The binder covers a surface of dihydrofolate reductase where helices and strands supply mostly hydrophobic side chains and neighbouring loops add acidic ones. The binder is a nanobody that engages this site through its loops CDR1, CDR2 and CDR3.

Target sequence: MRKVLFAMNTSIDGCYDHTFAAPDAELMYYFTDLMKETGVIVYGRKTYELMVPFWPDLAKSKDGSPEDVAFAEAMTPIPKIVLSRTLATADARIVREDPEGLIRELKQQPGQTIALSSTTLLPQMLNAGLIDELRLVVHPVLIGDGQHLFNQLEVKTNFDLAGTRQFKSGVIALHYQKK

Starting nanobody: QVQLQESGGGLVQPGSSLRLSCAASGFDFKSEFMHWVRQAPGKGPEWVSIIGLSGKYKNYATSVKGRFSISRDNPSKTLYLQMNSLRPEDSAVYYCARGSAFFLPFGNFGGLFAYRGQGTQVTVSS

Predicted complex (target, then binder):
């Protein structure tokens, strides 16, 4: 059964919408390696509109650093699904209803990891028990006042630590797997 | 150490043009993506434009496409935004920013603000 991964940059106190340092090469290659293990990306509309117009075009132009181009090249061939009721067209499969049904369908198929790329859908998917892995990339900053990643959880979910990685910048990547 | 300084804003009438500049220092300018971001009073930050390392790659938010033009001069470490056909809804503080924050799974707009300057005010009113 395919695993569902959610990965996110956060502050120490779990804030995700605030300013972080721009990623360095080490962090870019970390995310590049994640993309190489990913068989499908499930976007919300907002993230789709930010990522898909830019990264594939960068892979073509190669008008970026080696690490930016590496990420663009790893990400571009991955099949993409966008969950949106309102998006008219996309260079991806558009799914307009039943996001949990979509994720359950994908989990039944063979293939590499399903990456969920939506903070809006994260609480729903966690509460439904559909998130198998978390990768939290913790930046060494406290924010206090911002959007917190896990505020809307209704169900306690336990995870095992699968790994850690410390970056030279002081960023720590935490890898958790659902029990 | 990293410094970004925006300039060229002002108070103009609708339909006017402005050219914003961003002077950069303290980092390898030619090795970074550069962005323009804007923030209107009472609103969250809005991404405006991105330019690749050599300037070949450019892209724009749909709200400004066809009216704004991003460019860079790597020898002088300067980023530009040519703004034509300005509208009242373009009124905001404009920031230049460095980095490729859009690669993250959720499109972290806050990351762009981490490497911004002080901003330059653009006000479009009749």
């Amino acid at each position: 059964m395919r695993k569902v991964l959610f990965a996110m940059n956060t502050s120490i106190d779990g804030c995700y919408d605030h300013t972080f340092a721009a990623p360095d090469a080490e962090l870019m290659y970390y995310f590049t390696d994640l993309m190489k293990e990913t068989g499908v990306i499930v976007y919300g509309r907002k993230t789709y509109e930010l990522m898909v117009p830019f990264w594939p075009d960068l892979a073509k132009s190669k008008d970026g650093s080696p690490e930016d181009v590496a990420f663009a090249e790893a990400m571009t061939p991955i099949p993409k699904i966008v969950l949106s009721r309102t998006l008219a067209t996309a260079d991806a499969r558009i799914v307009r209803e039943d996001p949990e049904g979509l994720i359950r369908e994908l989990k039944q198929q063979p293939g590499q990891t399903i990456a969920l790329s939506s903070t809006t859908l994260l609480p729903q998917m966690l509460n439904a028990g559909l998130i198998d892995e978390l990768r939290l990339v913790v930046h060494p900053v406290l924010i206090g006042d911002g959007q917190h990643l896990f505020n809307q959880l209704e169900v306690k979910t336990n995870f095992d630590l699968a790994g850690t990685r410390q970056f030279k910048s002081g960023v720590i990547a935490l890898h958790y797997q659902k029990k | 150490q990293v410094q970004l300084q925006e300039s060229g804003g002002g108070l103009v009438q609708p339909g006017s043009s402005l050219r914003l500049s961003c002077a950069a220092s303290g980092f390898d300018f030619k090795s970074e993506f550069m962005h323009w971001v804007r923030q209107a009073p009472g609103k969250g930050p809005e991404w405006v434009s991105i330019i690749g390392l050599s300037g070949k790659y450019k892209n724009y938010a749909t709200s400004v496409k066809g009216r704004f033009s991003i460019s860079r001069d790597n020898p002088s470490k300067t980023l530009y935004l040519q703004m034509n056909s300005l509208r009242p809804e373009d009124s905001a503080v404009y920031y230049c920013a460095r980095g490729s924050a859009f690669f993250l799974p959720f499109g972290n707009f806050g990351g762009l603000f981490a490497y911004r300057g002080q901003g330059t005010q653009v006000t479009v009113s009749s």

Residues are numbered sequentially along each chain, not by an antibody scheme. At the start, CDR2 gathers around target D63, while CDR3 lays phenylalanines against target residues including M8, M28, F31 and L50. Each mutant is made from and compared with the template, the best design so far. Every structure and outcome here is computed, and none is measured.

## Mutant 1: positions 52, 56 and 105

Weaker or stronger: the binder with G52S/K56N/P105A?

Result: Stronger, as predicted, so it becomes the template. In CDR2, S52 adds a hydrogen bond to target D63, which glycine only grazed, and N56 keeps its backbone bond to that aspartate. In CDR3, A105 trades proline's backbone bond to target S117 for contact with target M51. The serine hydroxyl may help, but no replacement is tested alone.

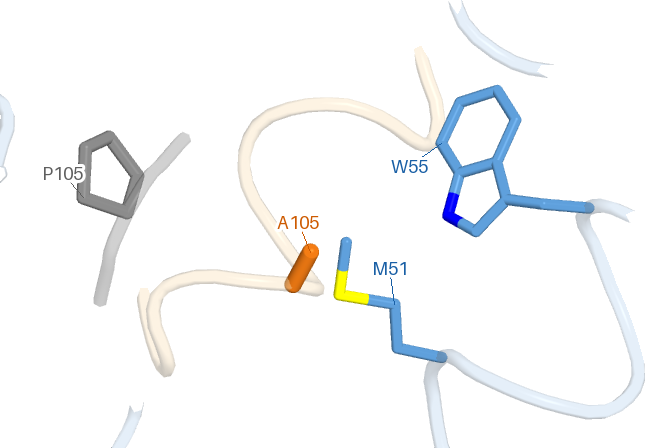
P105A near target M51 and W55, with the old binder laid onto the new pose, the old side chain gray, the new one orange and target residues blue. In every panel, a dashed line is a polar contact in that particular model; the text counts only contacts that most of the models share.

## Mutant 2: position 111

True or false: the G111A mutant would outperform the template in binding the target.

Result: True, it is predicted to, and G111A is carried forward. The CDR3 glycine has no steady contact, and alanine only brushes target H18 and T19. However, binder F109 and G110 gain backbone hydrogen bonds to target D17. Alanine is less flexible than glycine, so it may act by steadying the loop.

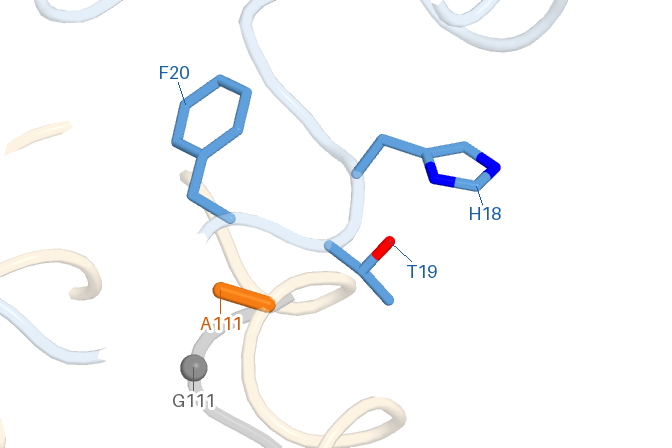
G111A beside target H18, T19 and F20.

## Mutant 3: positions 102, 104 and 108

Is the F102M/L104I/N108L mutant a weaker or stronger partner for the target?

Result: Weaker, the prediction suggests, and the template stays. In CDR3, M102 loses the ring's contacts with target P23 and L27, while I104 adds target L50. L108 lacks the amide with which asparagine bonds to the backbone of target Y16 and H18. Either loss could contribute.

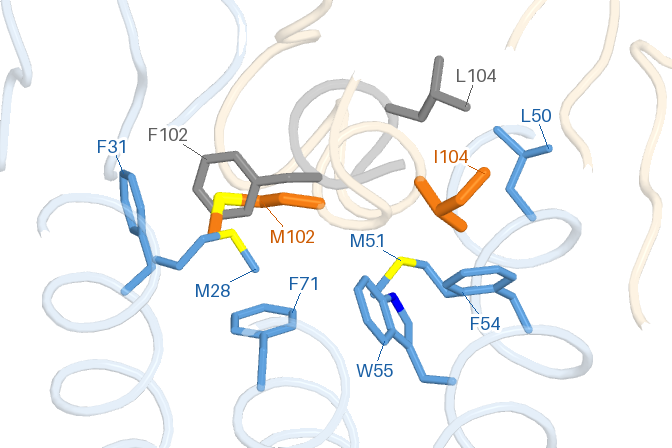
F102M and L104I among target M28, F31, L50, M51 and F71.

## Mutant 4: positions 54, 106 and 114

Is this binder improved by S54N/F106I/A114M?

Result: It appears not; predicted binding worsens sharply. N54 in CDR2 keeps the hydrogen bonds to target D63, and M114 in CDR3 extends from target T19 to F20 and A21. I106, however, meets target N9 in place of M8 and F31. Losing the aromatic fit there is a plausible cause, though the replacements are not separated.

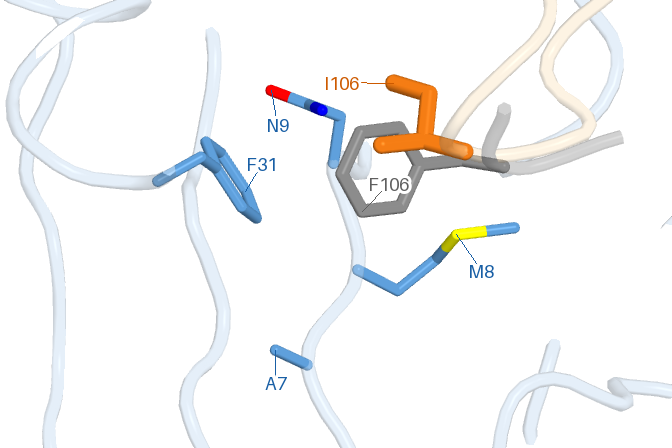
F106I near target A7, M8, N9 and F31.

## Mutant 5: positions 56, 103 and 110

Is binding to the target worse or better with N56K/F103L/G110D?

Result: Far worse, by prediction. Binder F103 spans target N9, F20, P23, L27 and H139, whereas leucine reaches only P23. D110 replaces glycine's backbone bond to target D17 with a negative charge close to that aspartate, and K56 lacks the backbone bond to target D63. Lost packing and charge repulsion may both matter.

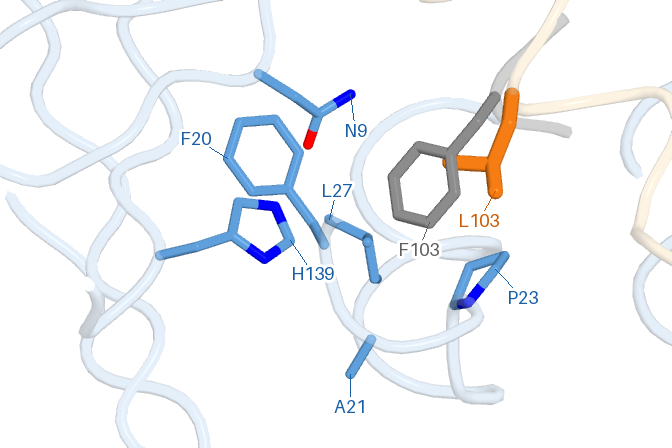
F103L with target N9, F20, P23, L27 and H139.

## Mutant 6: position 106

Weaker or stronger: the binder with F106H?

Result: Weaker in the model. This CDR3 side chain leaves target M8 and F31 and rests against target F71. Histidine is smaller and more polar than phenylalanine. Since isoleucine loses the same contacts, this spot seems to prefer a large nonpolar ring.

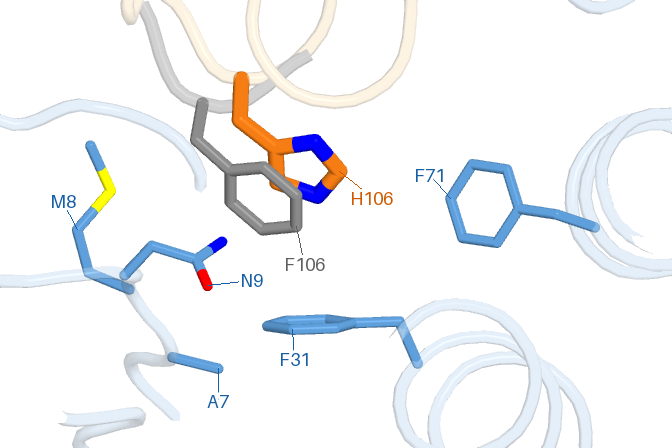
F106H near target M8, F31 and F71.

## Mutant 7: position 105

True or false: the A105W mutant would bind the target better than the template does.

Result: False, it is expected to underperform. Alanine touches target W55, while tryptophan reaches target M35, Y43, M51, F71 and M75 and hydrogen-bonds to Y43. Elsewhere in CDR3, F103 loses target L27, and the backbone bonds to target D17 disappear. The bulky ring may gain its contacts by displacing the rest of the loop.

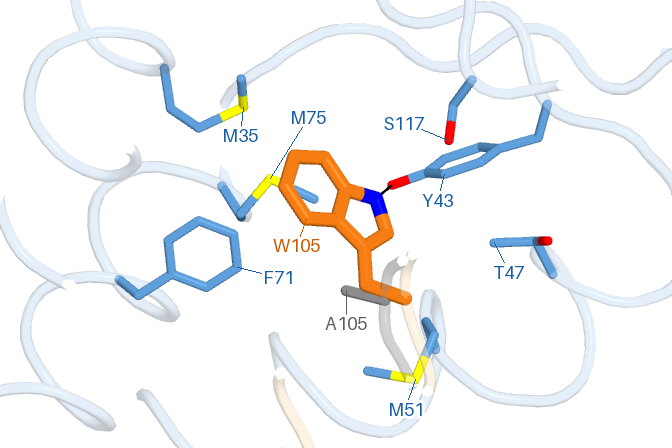
A105W among target M35, Y43, M51, F71 and M75.

## Mutant 8: position 57

Is the Y57S mutant a weaker or stronger partner for the target?

Result: Much stronger, by prediction, and it becomes the template. Serine keeps this CDR2 position against target F54 and D57, adds L58, and hydrogen-bonds to target S61 and the backbone of D57 and L58. Binder N59 also gains a bond to the backbone of target E49. A short hydroxyl side chain probably lets CDR2 sit closer, outweighing the loss of CDR3's backbone bonds to target D17.

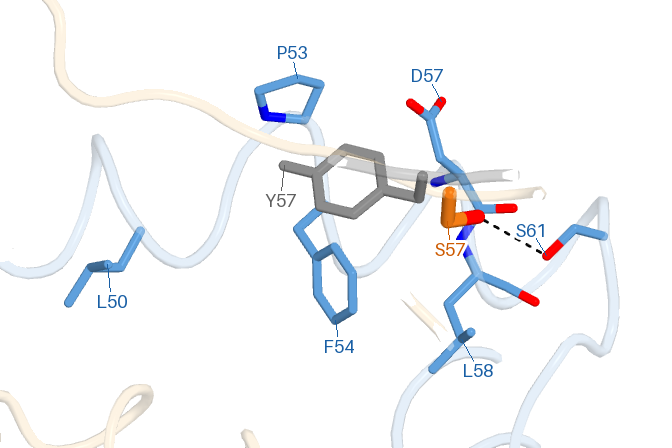
Y57S against target F54, D57, L58 and S61.

## Mutant 9: position 104

Is this binder improved by L104D?

Result: Apparently not; computed binding worsens. Leucine only skims target T47 and L50, and aspartate only skims target M8, N9 and M51. Nearby in CDR3, F103 loses target F20, and N108 loses target D17 and H18. A charge in these largely nonpolar surroundings may be costly and unsettle the loop.

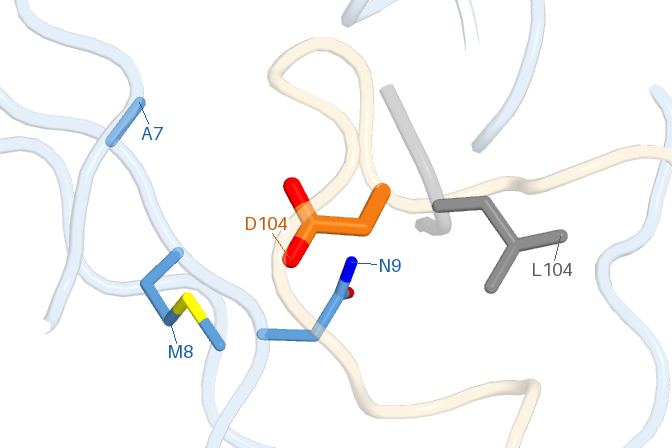
L104D near target A7, M8 and N9, with the old binder laid onto the new pose.

## Mutant 10: position 109

Is binding to the target worse or better with F109I?

Result: Neither; predicted binding is about the same, and the template stays. Isoleucine gives up the CDR3 ring's contact with target K46 but keeps target L50. Hydrophobic contact with that leucine may be enough here.

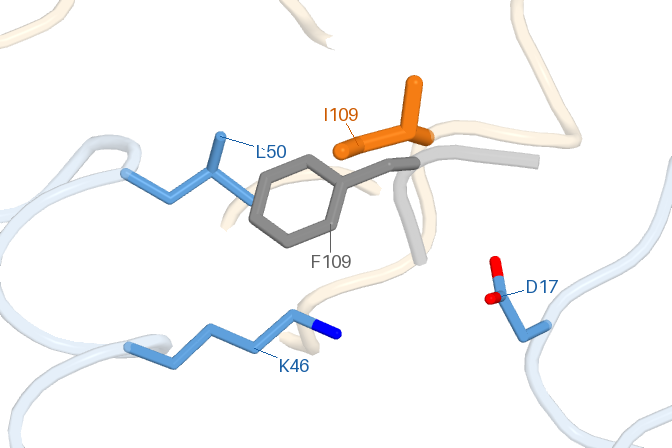
F109I beside target D17, K46 and L50.

## Mutant 11: position 56

Weaker or stronger: the binder with N56H?

Result: Neither, in the prediction, so the template keeps N56. Both residues lie against target D63 and bond to it through their backbone. A backbone bond needs no particular side chain, which may explain the tolerance at this CDR2 position.

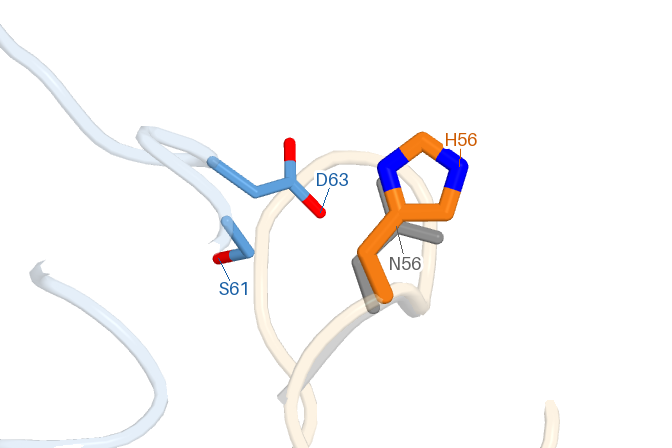
N56H near target S61 and D63.

## Mutant 12: positions 52, 55 and 102

True or false: the S52P/G55L/F102L mutant would outperform the template in binding the target.

Result: False, it is predicted to fall far short. L102 in CDR3 touches the same target residues as phenylalanine. In CDR2, however, P52 has no hydroxyl to offer target D63, and L55 and N56 lose their backbone bonds to it. Disruption of this turn is the likelier explanation, although F102L cannot be cleared.

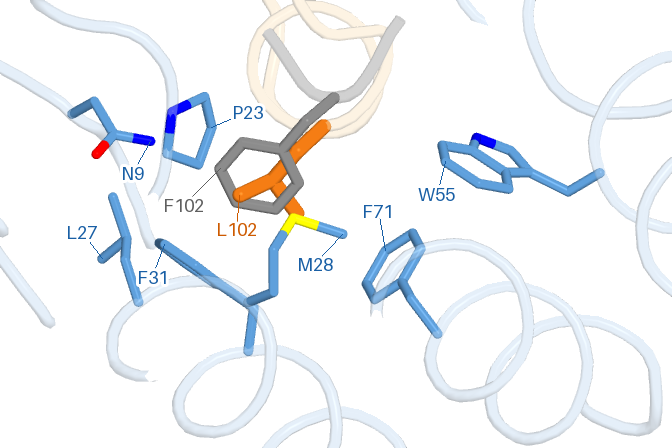
F102L among target P23, L27, M28, F31 and F71.

## Mutant 13: position 50

Is the I50Y mutant a weaker or stronger partner for the target?

Result: Much weaker, it appears from the model. Both side chains touch target F54, but with tyrosine, binder S57 loses target F54 and L58, and binder N59 loses its bond to target E49. The larger ring probably wedges CDR2 away from the helical surface.

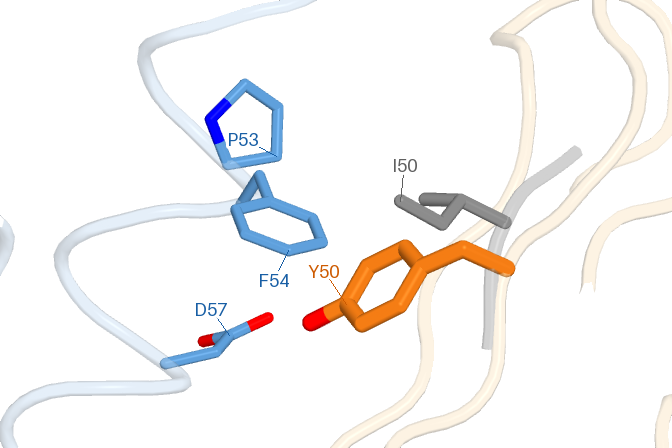
I50Y beside target P53, F54 and D57.

## Mutant 14: positions 33, 52 and 109

Is this binder improved by F33Y/S52G/F109I?

Result: It seems not; modelled binding worsens. Y33 in CDR1 gains a hydrogen bond to target D68 and exchanges target L58 for G64. G52 loses serine's bond to target D63, and I109 has no lasting contact. Because F109I alone is about neutral, suspicion falls on the other replacements or on the combination.

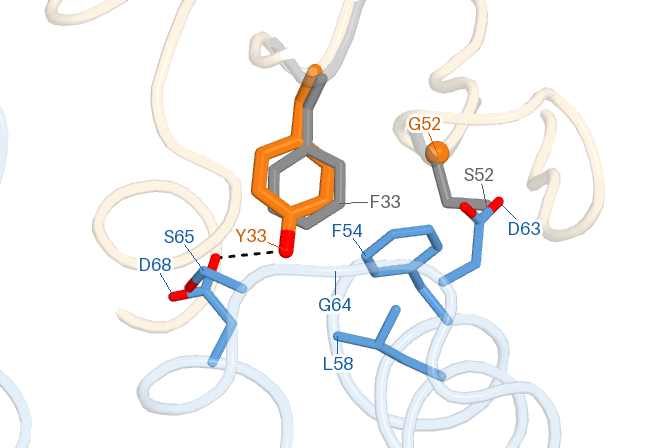
F33Y and S52G near target F54, L58, D63, G64 and D68.

## Mutant 15: position 103

Is binding to the target worse or better with F103Y?

Result: Neither; the prediction is essentially unchanged, and the template keeps F103. Tyrosine preserves the CDR3 ring's contacts and adds a hydrogen bond to the backbone of target A21. That bond may only repay the cost of taking the hydroxyl out of water.

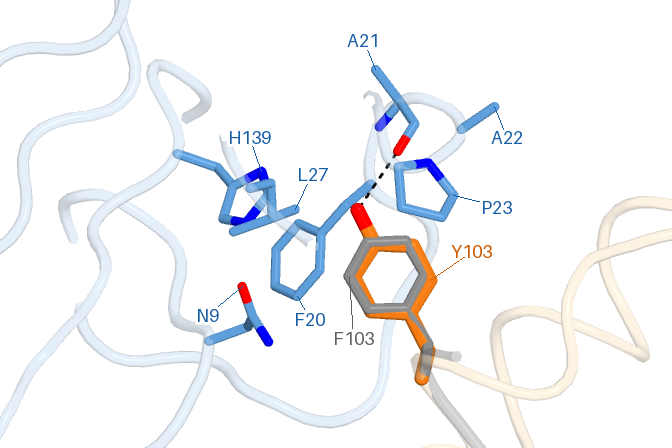
F103Y with target N9, F20, A21, P23, L27 and H139.

## Mutant 16: position 57

Weaker or stronger: the binder with S57I?

Result: Weaker, by prediction. Isoleucine touches target F54, D57 and S61 but makes none of serine's hydrogen bonds. Tyrosine lacks them too, which suggests that this CDR2 position needs a hydroxyl on a short side chain.

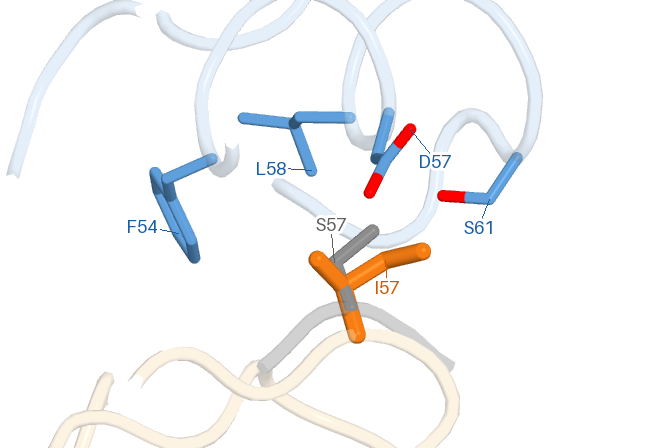
S57I against target F54, D57, L58 and S61.

## What this target wants from a binder

The best design is mutant 8, which carries G52S/K56N/Y57S/P105A/G111A. It is predicted to bind far better than the starting nanobody, and its interface is modelled with confidence.

Final nanobody: QVQLQESGGGLVQPGSSLRLSCAASGFDFKSEFMHWVRQAPGKGPEWVSIISLSGNSKNYATSVKGRFSISRDNPSKTLYLQMNSLRPEDSAVYYCARGSAFFLAFGNFGALFAYRGQGTQVTVSS

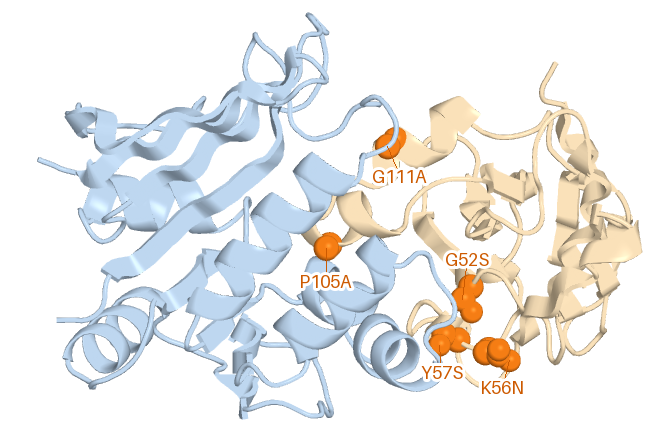
The whole final complex, with the target pale blue, the binder pale orange and side chains that differ from the start as orange spheres.

In CDR2, the predictions favor compact side chains and hydrogen bonds. The clearest case is binder S57, bonded to target D57, L58 and S61, with binder I50 resting on target F54. Binder S52, S54, G55 and N56 hold target D63, and histidine also serves at position 56.

In CDR3, they favor large hydrophobic rings. Binder F106 meets target M8 and F31, and phenylalanine or tyrosine at 103 covers target F20, P23 and L27. Binder F102 and the polar N108 are also well engaged, though neither is tested alone. Alanine is preferred to tryptophan at binder position 105 and to glycine at 111, while 109 accepts phenylalanine or isoleucine.

The predictions disfavor extra bulk at binder positions 50, 57 and 105, histidine at 106 and aspartate at 104. Less certainly, they disfavor an acid beside target D17 and any replacement that breaks up the turn around target D63. Added contacts alone do not ensure a better predicted binder, especially when neighbouring residues lose theirs.